User: The target is a bacterial HigA family addiction module antidote protein: MKKQFKNTYEPNSISPPGNTLAELLEEIGMSQKDFAKRCELPEKTINEVIEAKFSISPEIALQFQRVLGTPAEFWNSREFRYREYLACKKENEMLQKEKNCKK

The starting binder is a nanobody: EVQLAESGGGLVEPGGSLRLSCAASGRIFSIYGMGWGRQAPGKQRELVATITNDGTTWYVDSVKGRFTISRDNAKNTVYLQMNSLKPEDTAVYYCNALLRLSDYSLRYSWGQGTQVTVSS

Predicted starting complex, target first:
């Protein structure tokens, strides 16, 4: 079941940090390929960060800061919170609990 | 809300200089950093220079060594000193502020823009 506030809504979930990256790149008109080049990272790495298949390391967060001006602290914190959320969800499934994982 | 007021644009000959200013007001607490973007006719907006609250700067390669971003924390104002201007620097220059709206939301806010024209 899907409730629309922003078309796709899951009240007990958090979005991956890659969603924010994709939004910022679109706002400034920068392709993933160009962004990867400026970060000195493989384009595949950027693609996978946006798709939540690759974690933003502290080193990657610094490269994002250098290219976008976004504080590395934002990326580090968002990645940590996303990882906590995923770990909590996995623990709920293993223990058959309904603990709220958005804290 | 954050309001951004740019000034300092104009017409200049190649090799000349301009200094842009941008003052921020409103919900200044939410500002992570400030900077400048530009948009030439028929092109997408591009970031040119940024400066974080702790003073870390970034520049796009095409302006390195020619442009210098700085800030006056007491006035919540950033400046872009543009030297050795070239015709390809012609664009509308927009001040921006990088805002943290929540733990999950990071967004640019843009000013109205100031025209810079470098004519041969």
């Amino acid at each position: 079941m899907k409730k629309q506030f922003k078309n796709t809504y899951e009240p007990n979930s958090i979005s991956p940090p890659g969603n924010t990256l994709a939004e910022l790149l679109e706002e400034i008109g920068m392709s993933q390929k160009d962004f990867a080049k400026r970060c000195e990272l493989p384009e595949k790495t950027i693609n996978e960060v946006i798709e939540a298949k690759f974690s933003i390391s502290p080193e990657i967060a610094l490269q994002f800061q250098r290219v976008l001006g976004t504080p590395a602290e934002f990326w580090n914190s968002r990645e940590f919170r996303y990882r906590e959320y995923l770990a909590c969800k996995k623990e709920n499934e293993m223990l058959q609990k309904e603990k709220n994982c958005k804290k | 809300e954050v309001q951004l007021a740019e000034s300092g644009g104009g017409l200049v000959e190649p090799g000349g200089s301009l200094r842009l200013s941008c003052a921020a007001s409103g919900r200044i607490f939410s500002i992570y950093g400030m900077g400048w973007g530009r948009q030439a006719p028929g092109k997408q907006r591009e970031l040119v220079a940024t400066i974080t609250n702790d003073g870390t700067t970034w520049y796009v390669d095409s302006v390195k060594g020619r442009f210098t971003i700085s800030r006056d924390n007491a006035k919540n104002t950033v400046y872009l000193q543009m030297n050795s201007l070239k015709p390809e620097d012609t664009a509308v220059y927009y001040c921006n502020a990088l805002l943290r709206l929540s733990d999950y939301s990071l967004r640019y806010s843009w000013g109205q823009g100031t025209q810079v024209t470098v004519s041969s």

Where do they meet?

Expert: The structures here are computed rather than measured, and every gain or loss reflects how a prediction rates the interface. Residues are numbered sequentially along each chain, not by an antibody scheme.

The site is a largely hydrophobic patch of helices and loop. From the binder's CDR3, L98, L106 and Y108 cover target L24, E27, I28, T70 and F74, while Y104 lies against target I14 and R78. Y32 in CDR1 meets target P71 and F74, and W58 in CDR2 meets target R66 and V67. The framework joins in through Q44, L47 and W110, which hydrogen-bonds to target E27.

User: Binder L98 in CDR3 rests on target T70. What does L98E do?

Expert: It causes a large predicted loss, and the mutant cannot be placed on the target with confidence. Glutamate probably brings a charge to a spot where shedding its water is costly and leucine sits comfortably. The parent sequence, meaning the best design so far, keeps L98.

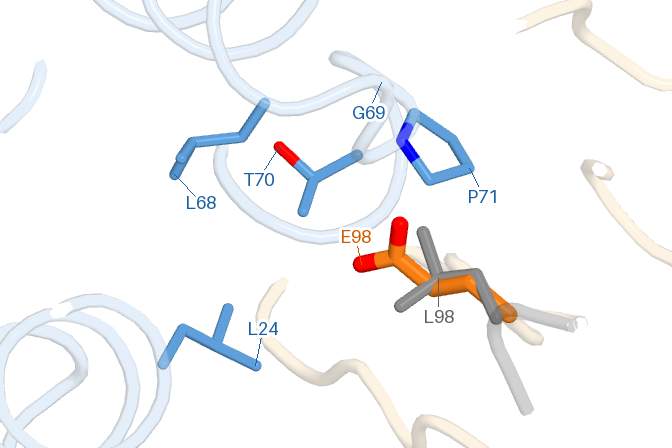
L98E laid onto the parent's pose near target L24, L68, G69, T70 and P71, with the old side chain gray, the new one orange and target residues blue. The close-ups each come from a single predicted structure, whose polar contacts are dashed; the text follows the consensus of the predictions, so the two can differ.

User: What about Y104Q, at the CDR3 tyrosine touching target I14 and R78?

Expert: The prediction is essentially unchanged, so Y104 stays. Glutamine touches the same residues, and its backbone hydrogen-bonds to target R78. The aromatic ring appears dispensable here.

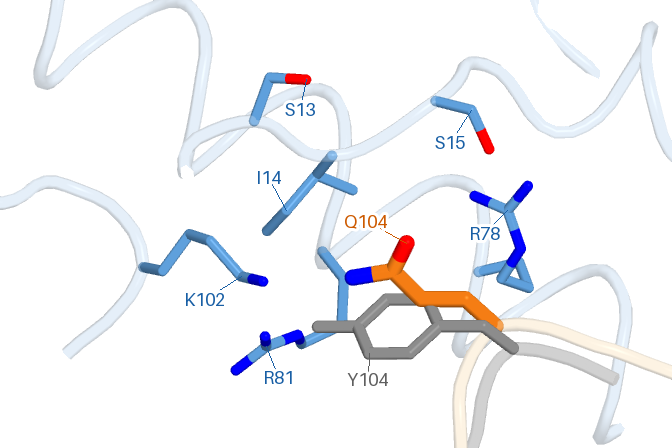
Y104Q with target I14, R78, R81 and nearby residues.

User: T56 in the binder's CDR2 only grazes target Q65. How does T56P fare?

Expert: It comes out about level with the parent sequence and is not kept. Proline makes no lasting contact with the target. It restricts the backbone and removes a hydroxyl, but this peripheral position seems to tolerate both.

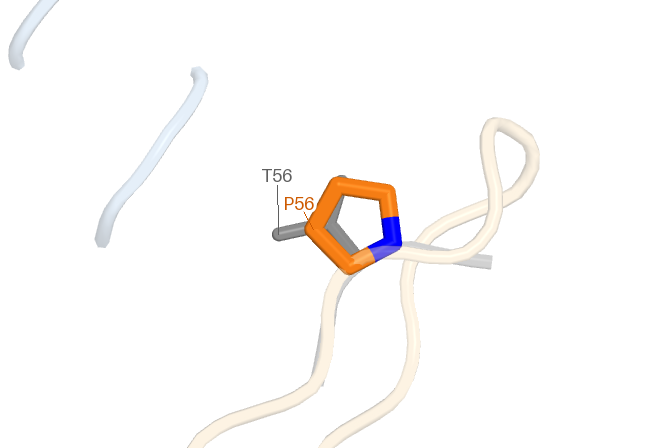
T56P, with the old binder laid onto the new pose and no target residue near enough to draw.

User: Binder F29 in CDR1 has no stable contact with the target. What happens with F29S?

Expert: Neither a gain nor a loss is predicted, and F29 remains. Serine does not engage the target either. Elsewhere, binder R107 gains a salt bridge with target E23, while binder W110 loses its hydrogen bond to target E27. These shifts may offset each other, or may both matter little.

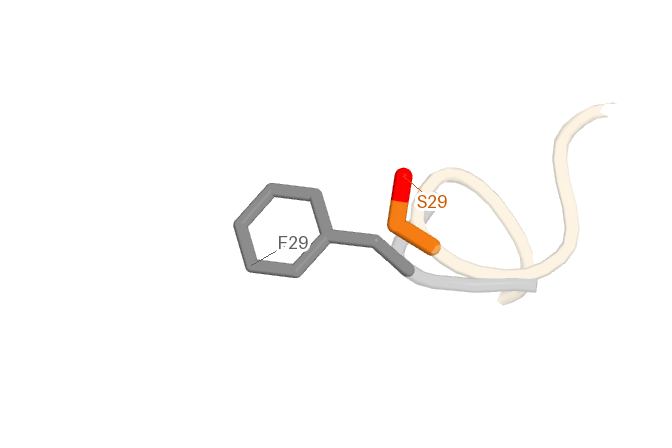
F29S, with no target residue close enough to show.

User: Back at the CDR3 tyrosine against target I14 and R78, what does Y104T give?

Expert: Much the same predicted result as the parent sequence, which stands. Threonine gives up target I14 but still touches R78 and hydrogen-bonds to it through the backbone. Together with the glutamine mutant, this suggests that position 104 needs neither a large side chain nor the I14 contact.

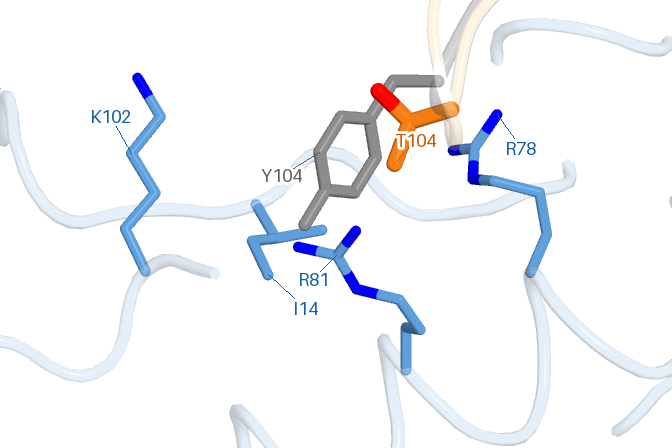
Y104T beside target I14, R78, R81 and K102.

User: And R100K? This CDR3 arginine has no settled partner on the target in the parent sequence.

Expert: The predicted effect is neutral, so R100 is retained. Lysine preserves the positive charge and also finds no partner, which probably leaves the interface much as it is.

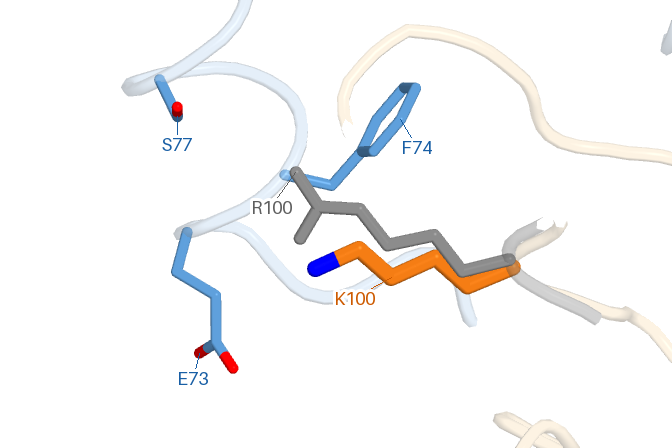
R100K near target E73, F74 and S77.

User: Binder S102, also in CDR3, makes no consistent target contact. What comes of S102N?

Expert: The prediction hardly moves, and the change is left behind. Asparagine stays clear of the target too, and one small polar residue presumably serves as well as another there.

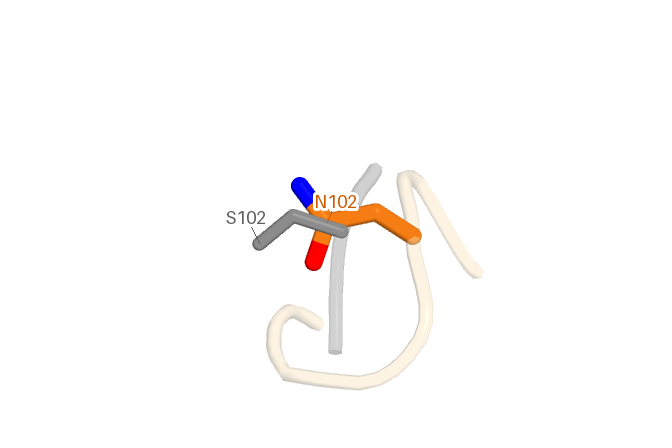
S102N, with no target residue within drawing range.

User: Y108 in CDR3 lies against target L24, E27 and I28 and hydrogen-bonds to the backbone of target L68. What does Y108D do?

Expert: A large loss is predicted, with no reliable pose for the mutant. Aspartate removes the broad ring and would put a negative charge near target E27, either of which could be responsible. Y108 stays.

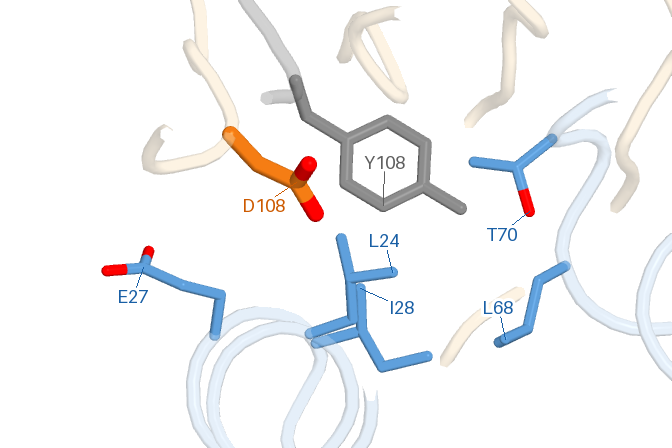
Y108D among target L24, E27, I28, L68 and T70.

User: How does Y108E compare, replacing the same ring and its bond to target L68?

Expert: This too is a large predicted loss against the parent sequence, and is discarded. Its placement on the target is uncertain. The extra methylene apparently cannot make up for an acid facing nonpolar side chains and another acid.

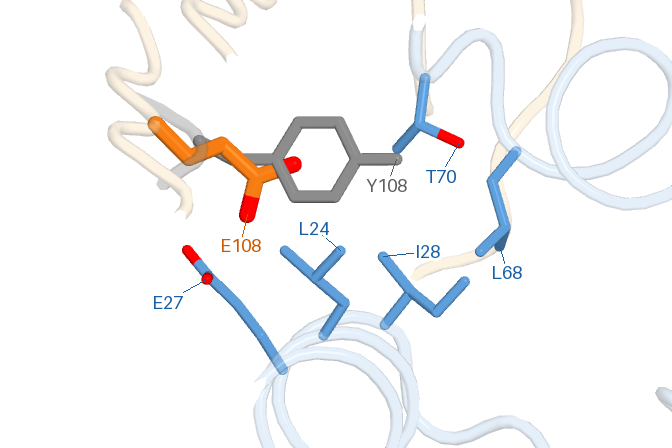
Y108E laid onto the parent's pose, with target L24, E27, I28, L68 and T70.

User: Binder Y32 in CDR1 sits against target P71 and F74. What is the effect of Y32R?

Expert: The mutant shows a plain predicted loss, so Y32 is kept. No dependable pose emerges to show what arginine touches. Aromatic rings pack well against proline and phenylalanine, and a flexible, charged chain is probably a poor substitute.

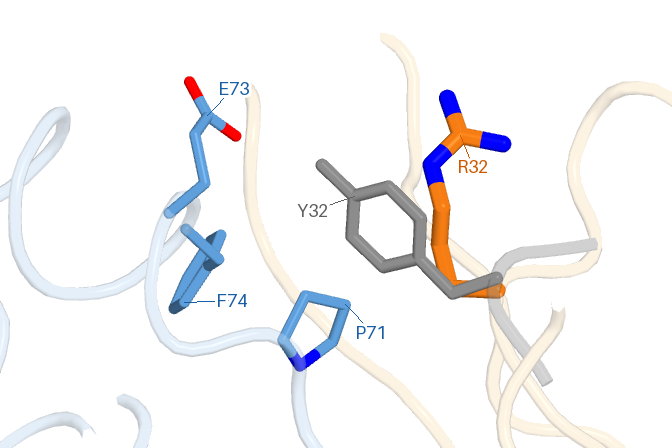
Y32R next to target P71, E73 and F74.

User: L106 in CDR3 contacts target L24, T70 and F74. What about L106M?

Expert: It brings a large predicted gain and enters the parent sequence. Methionine keeps target T70 and F74 and trades L24 for P71. Binder R100 now leans on target F74, and the backbone of binder Y108 hydrogen-bonds to target E27, although binder W110 loses its bond to that residue. Methionine is still hydrophobic, but longer and unbranched, so it may follow this surface better and let the neighboring CDR3 residues settle.

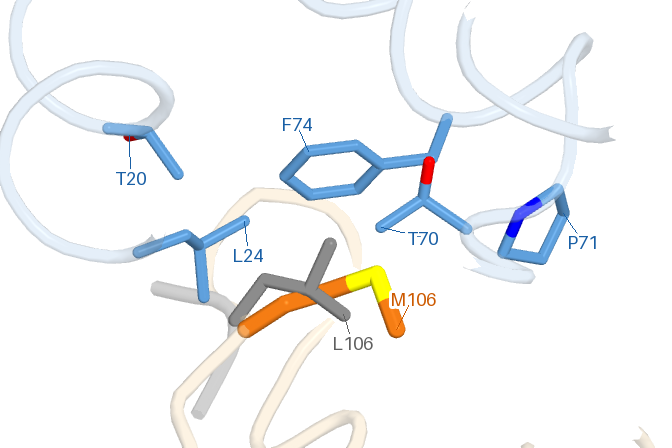
L106M with target T20, L24, T70, P71 and F74.

User: Binder Y108 now covers target L24, E27 and I28, with its backbone bonded to E27. How does Y108L fare?

Expert: The predicted loss is large, and tyrosine remains. Leucine reaches only target L24, and binder R100 comes away from target F74. Hydrophobic character alone seems insufficient without the ring's length and breadth.

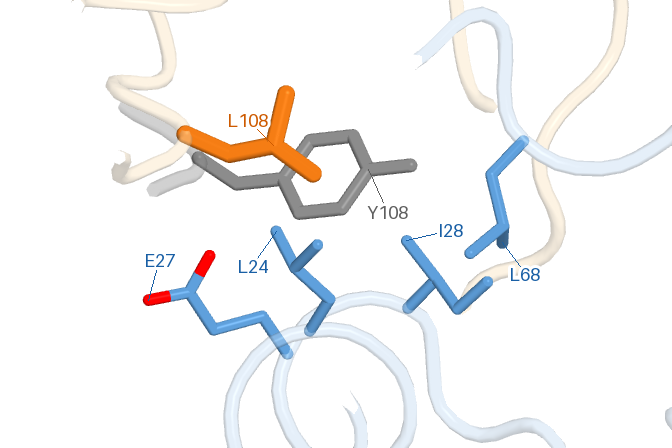
Y108L beside target L24, E27, I28 and L68.

User: Binder M106 lies on target T70, P71 and F74. What does M106V do?

Expert: Relative to the methionine parent, it is a large predicted loss, so M106 stays. Valine touches target L24, T70 and F74, as leucine does, and binder R100 loses its contact with F74. Both branched residues miss target P71, which supports the idea that reach and flexibility matter here.

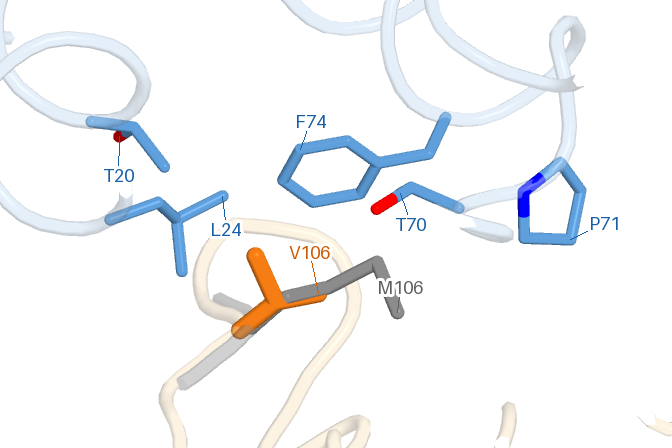
M106V with target T20, L24, T70, P71 and F74.

User: T52 in the binder's CDR2 just brushes target G69. What happens with T52N?

Expert: The outcome is a plain predicted gain, and T52N joins L106M in the parent sequence. Asparagine rests against target G69 and hydrogen-bonds to the backbone of target R66. Binder W110 also gains a hydrogen bond to the backbone of target E27. The amide extends farther than threonine's hydroxyl, which likely brings the target's main chain within reach.

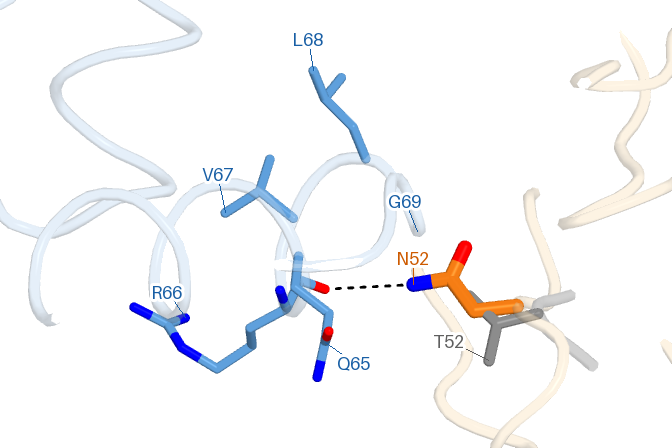
T52N alongside target Q65, R66, V67, L68 and G69.

User: With binder Y108 still across target L24, E27 and I28, what does Y108R give?

Expert: It gives a large predicted loss and is not carried forward. Arginine retains the backbone hydrogen bond to target E27 and bonds to the backbone of target L68, but the ring's packing is gone. Binder N52 also loses its contact with target G69, and binder W110 its bond to target E27. Hydrogen bonds apparently cannot replace the aromatic surface that every substitute tried here lacks.

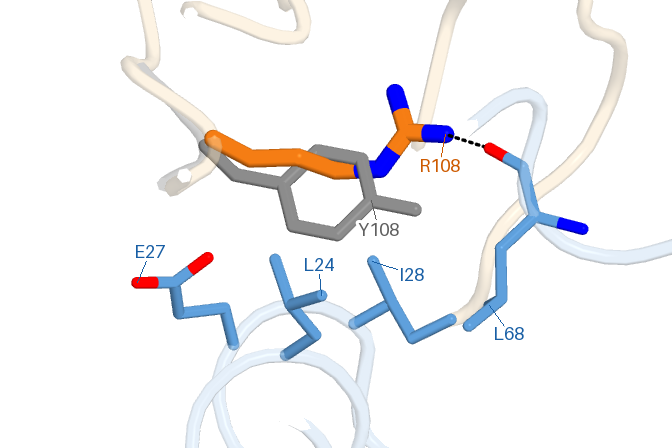
Y108R near target L24, E27, I28 and L68.

User: In the current parent sequence, R100 in CDR3 forms a salt bridge with target E73 and leans on F74. What about R100P?

Expert: The prediction shows a large loss, so R100 stays. Proline has no sustained target contact, and the binder shifts position. Binder Y104 leaves target S77 and makes a backbone hydrogen bond to target T20, binder Y108 bonds to the backbone of target L68, and binder W110 loses its bond to target E27. Removing arginine's contacts and constraining the loop could both contribute, and this mutant does not separate them. The neutral lysine result is compatible, since lysine keeps the charge and backbone freedom, in a parent where R100 is not engaged.

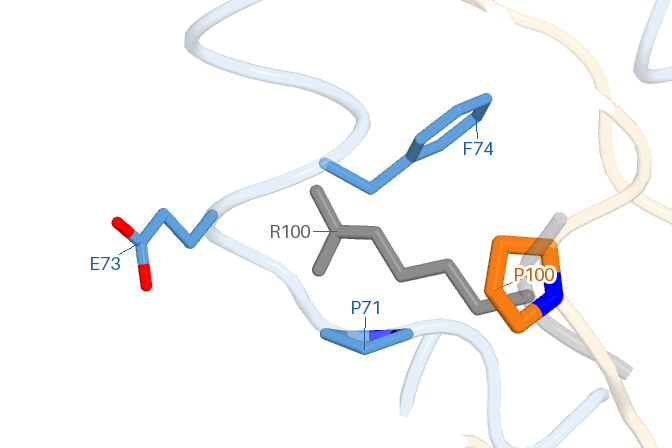
R100P with target P71, E73 and F74.

User: Which design is best overall?

Expert: L106M+T52N, which shows a large predicted gain over the start and has a confidently modelled interface. Its sequence is: EVQLAESGGGLVEPGGSLRLSCAASGRIFSIYGMGWGRQAPGKQRELVATINNDGTTWYVDSVKGRFTISRDNAKNTVYLQMNSLKPEDTAVYYCNALLRLSDYSMRYSWGQGTQVTVSS

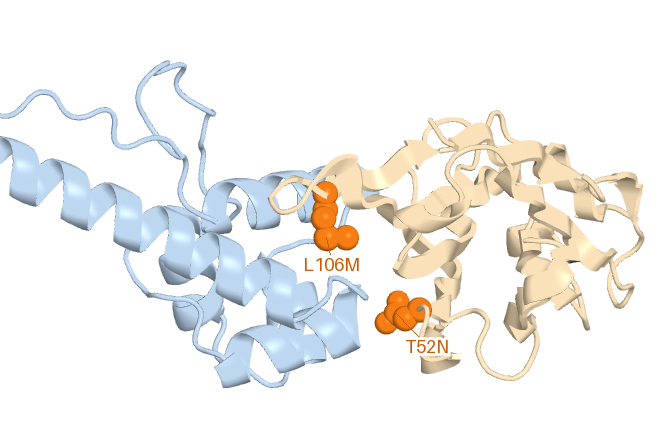
The final complex, with the target pale blue, the binder pale orange and the side chains from L106M+T52N as orange spheres.

User: What does this target want from a binder?

Expert: The predictions favor a closely fitted, largely nonpolar CDR3 core: tyrosine at 108 across target L24, E27 and I28, flexible methionine at 106 on target T70, P71 and F74, and leucine at 98 against target G69 and T70. Around it, they favor aromatic Y32 on target P71, the N52 amide reaching the backbone of target R66, and R100 paired with target E73 and resting on F74.

Binder positions 29, 56, 102 and 104 tolerate the changes tried, without predicted benefit. The changes to avoid, as modelled, are acids at 98 or 108, arginine at 32 or 108, leucine in place of the ring at 108, shorter branched side chains at 106, and proline at 100.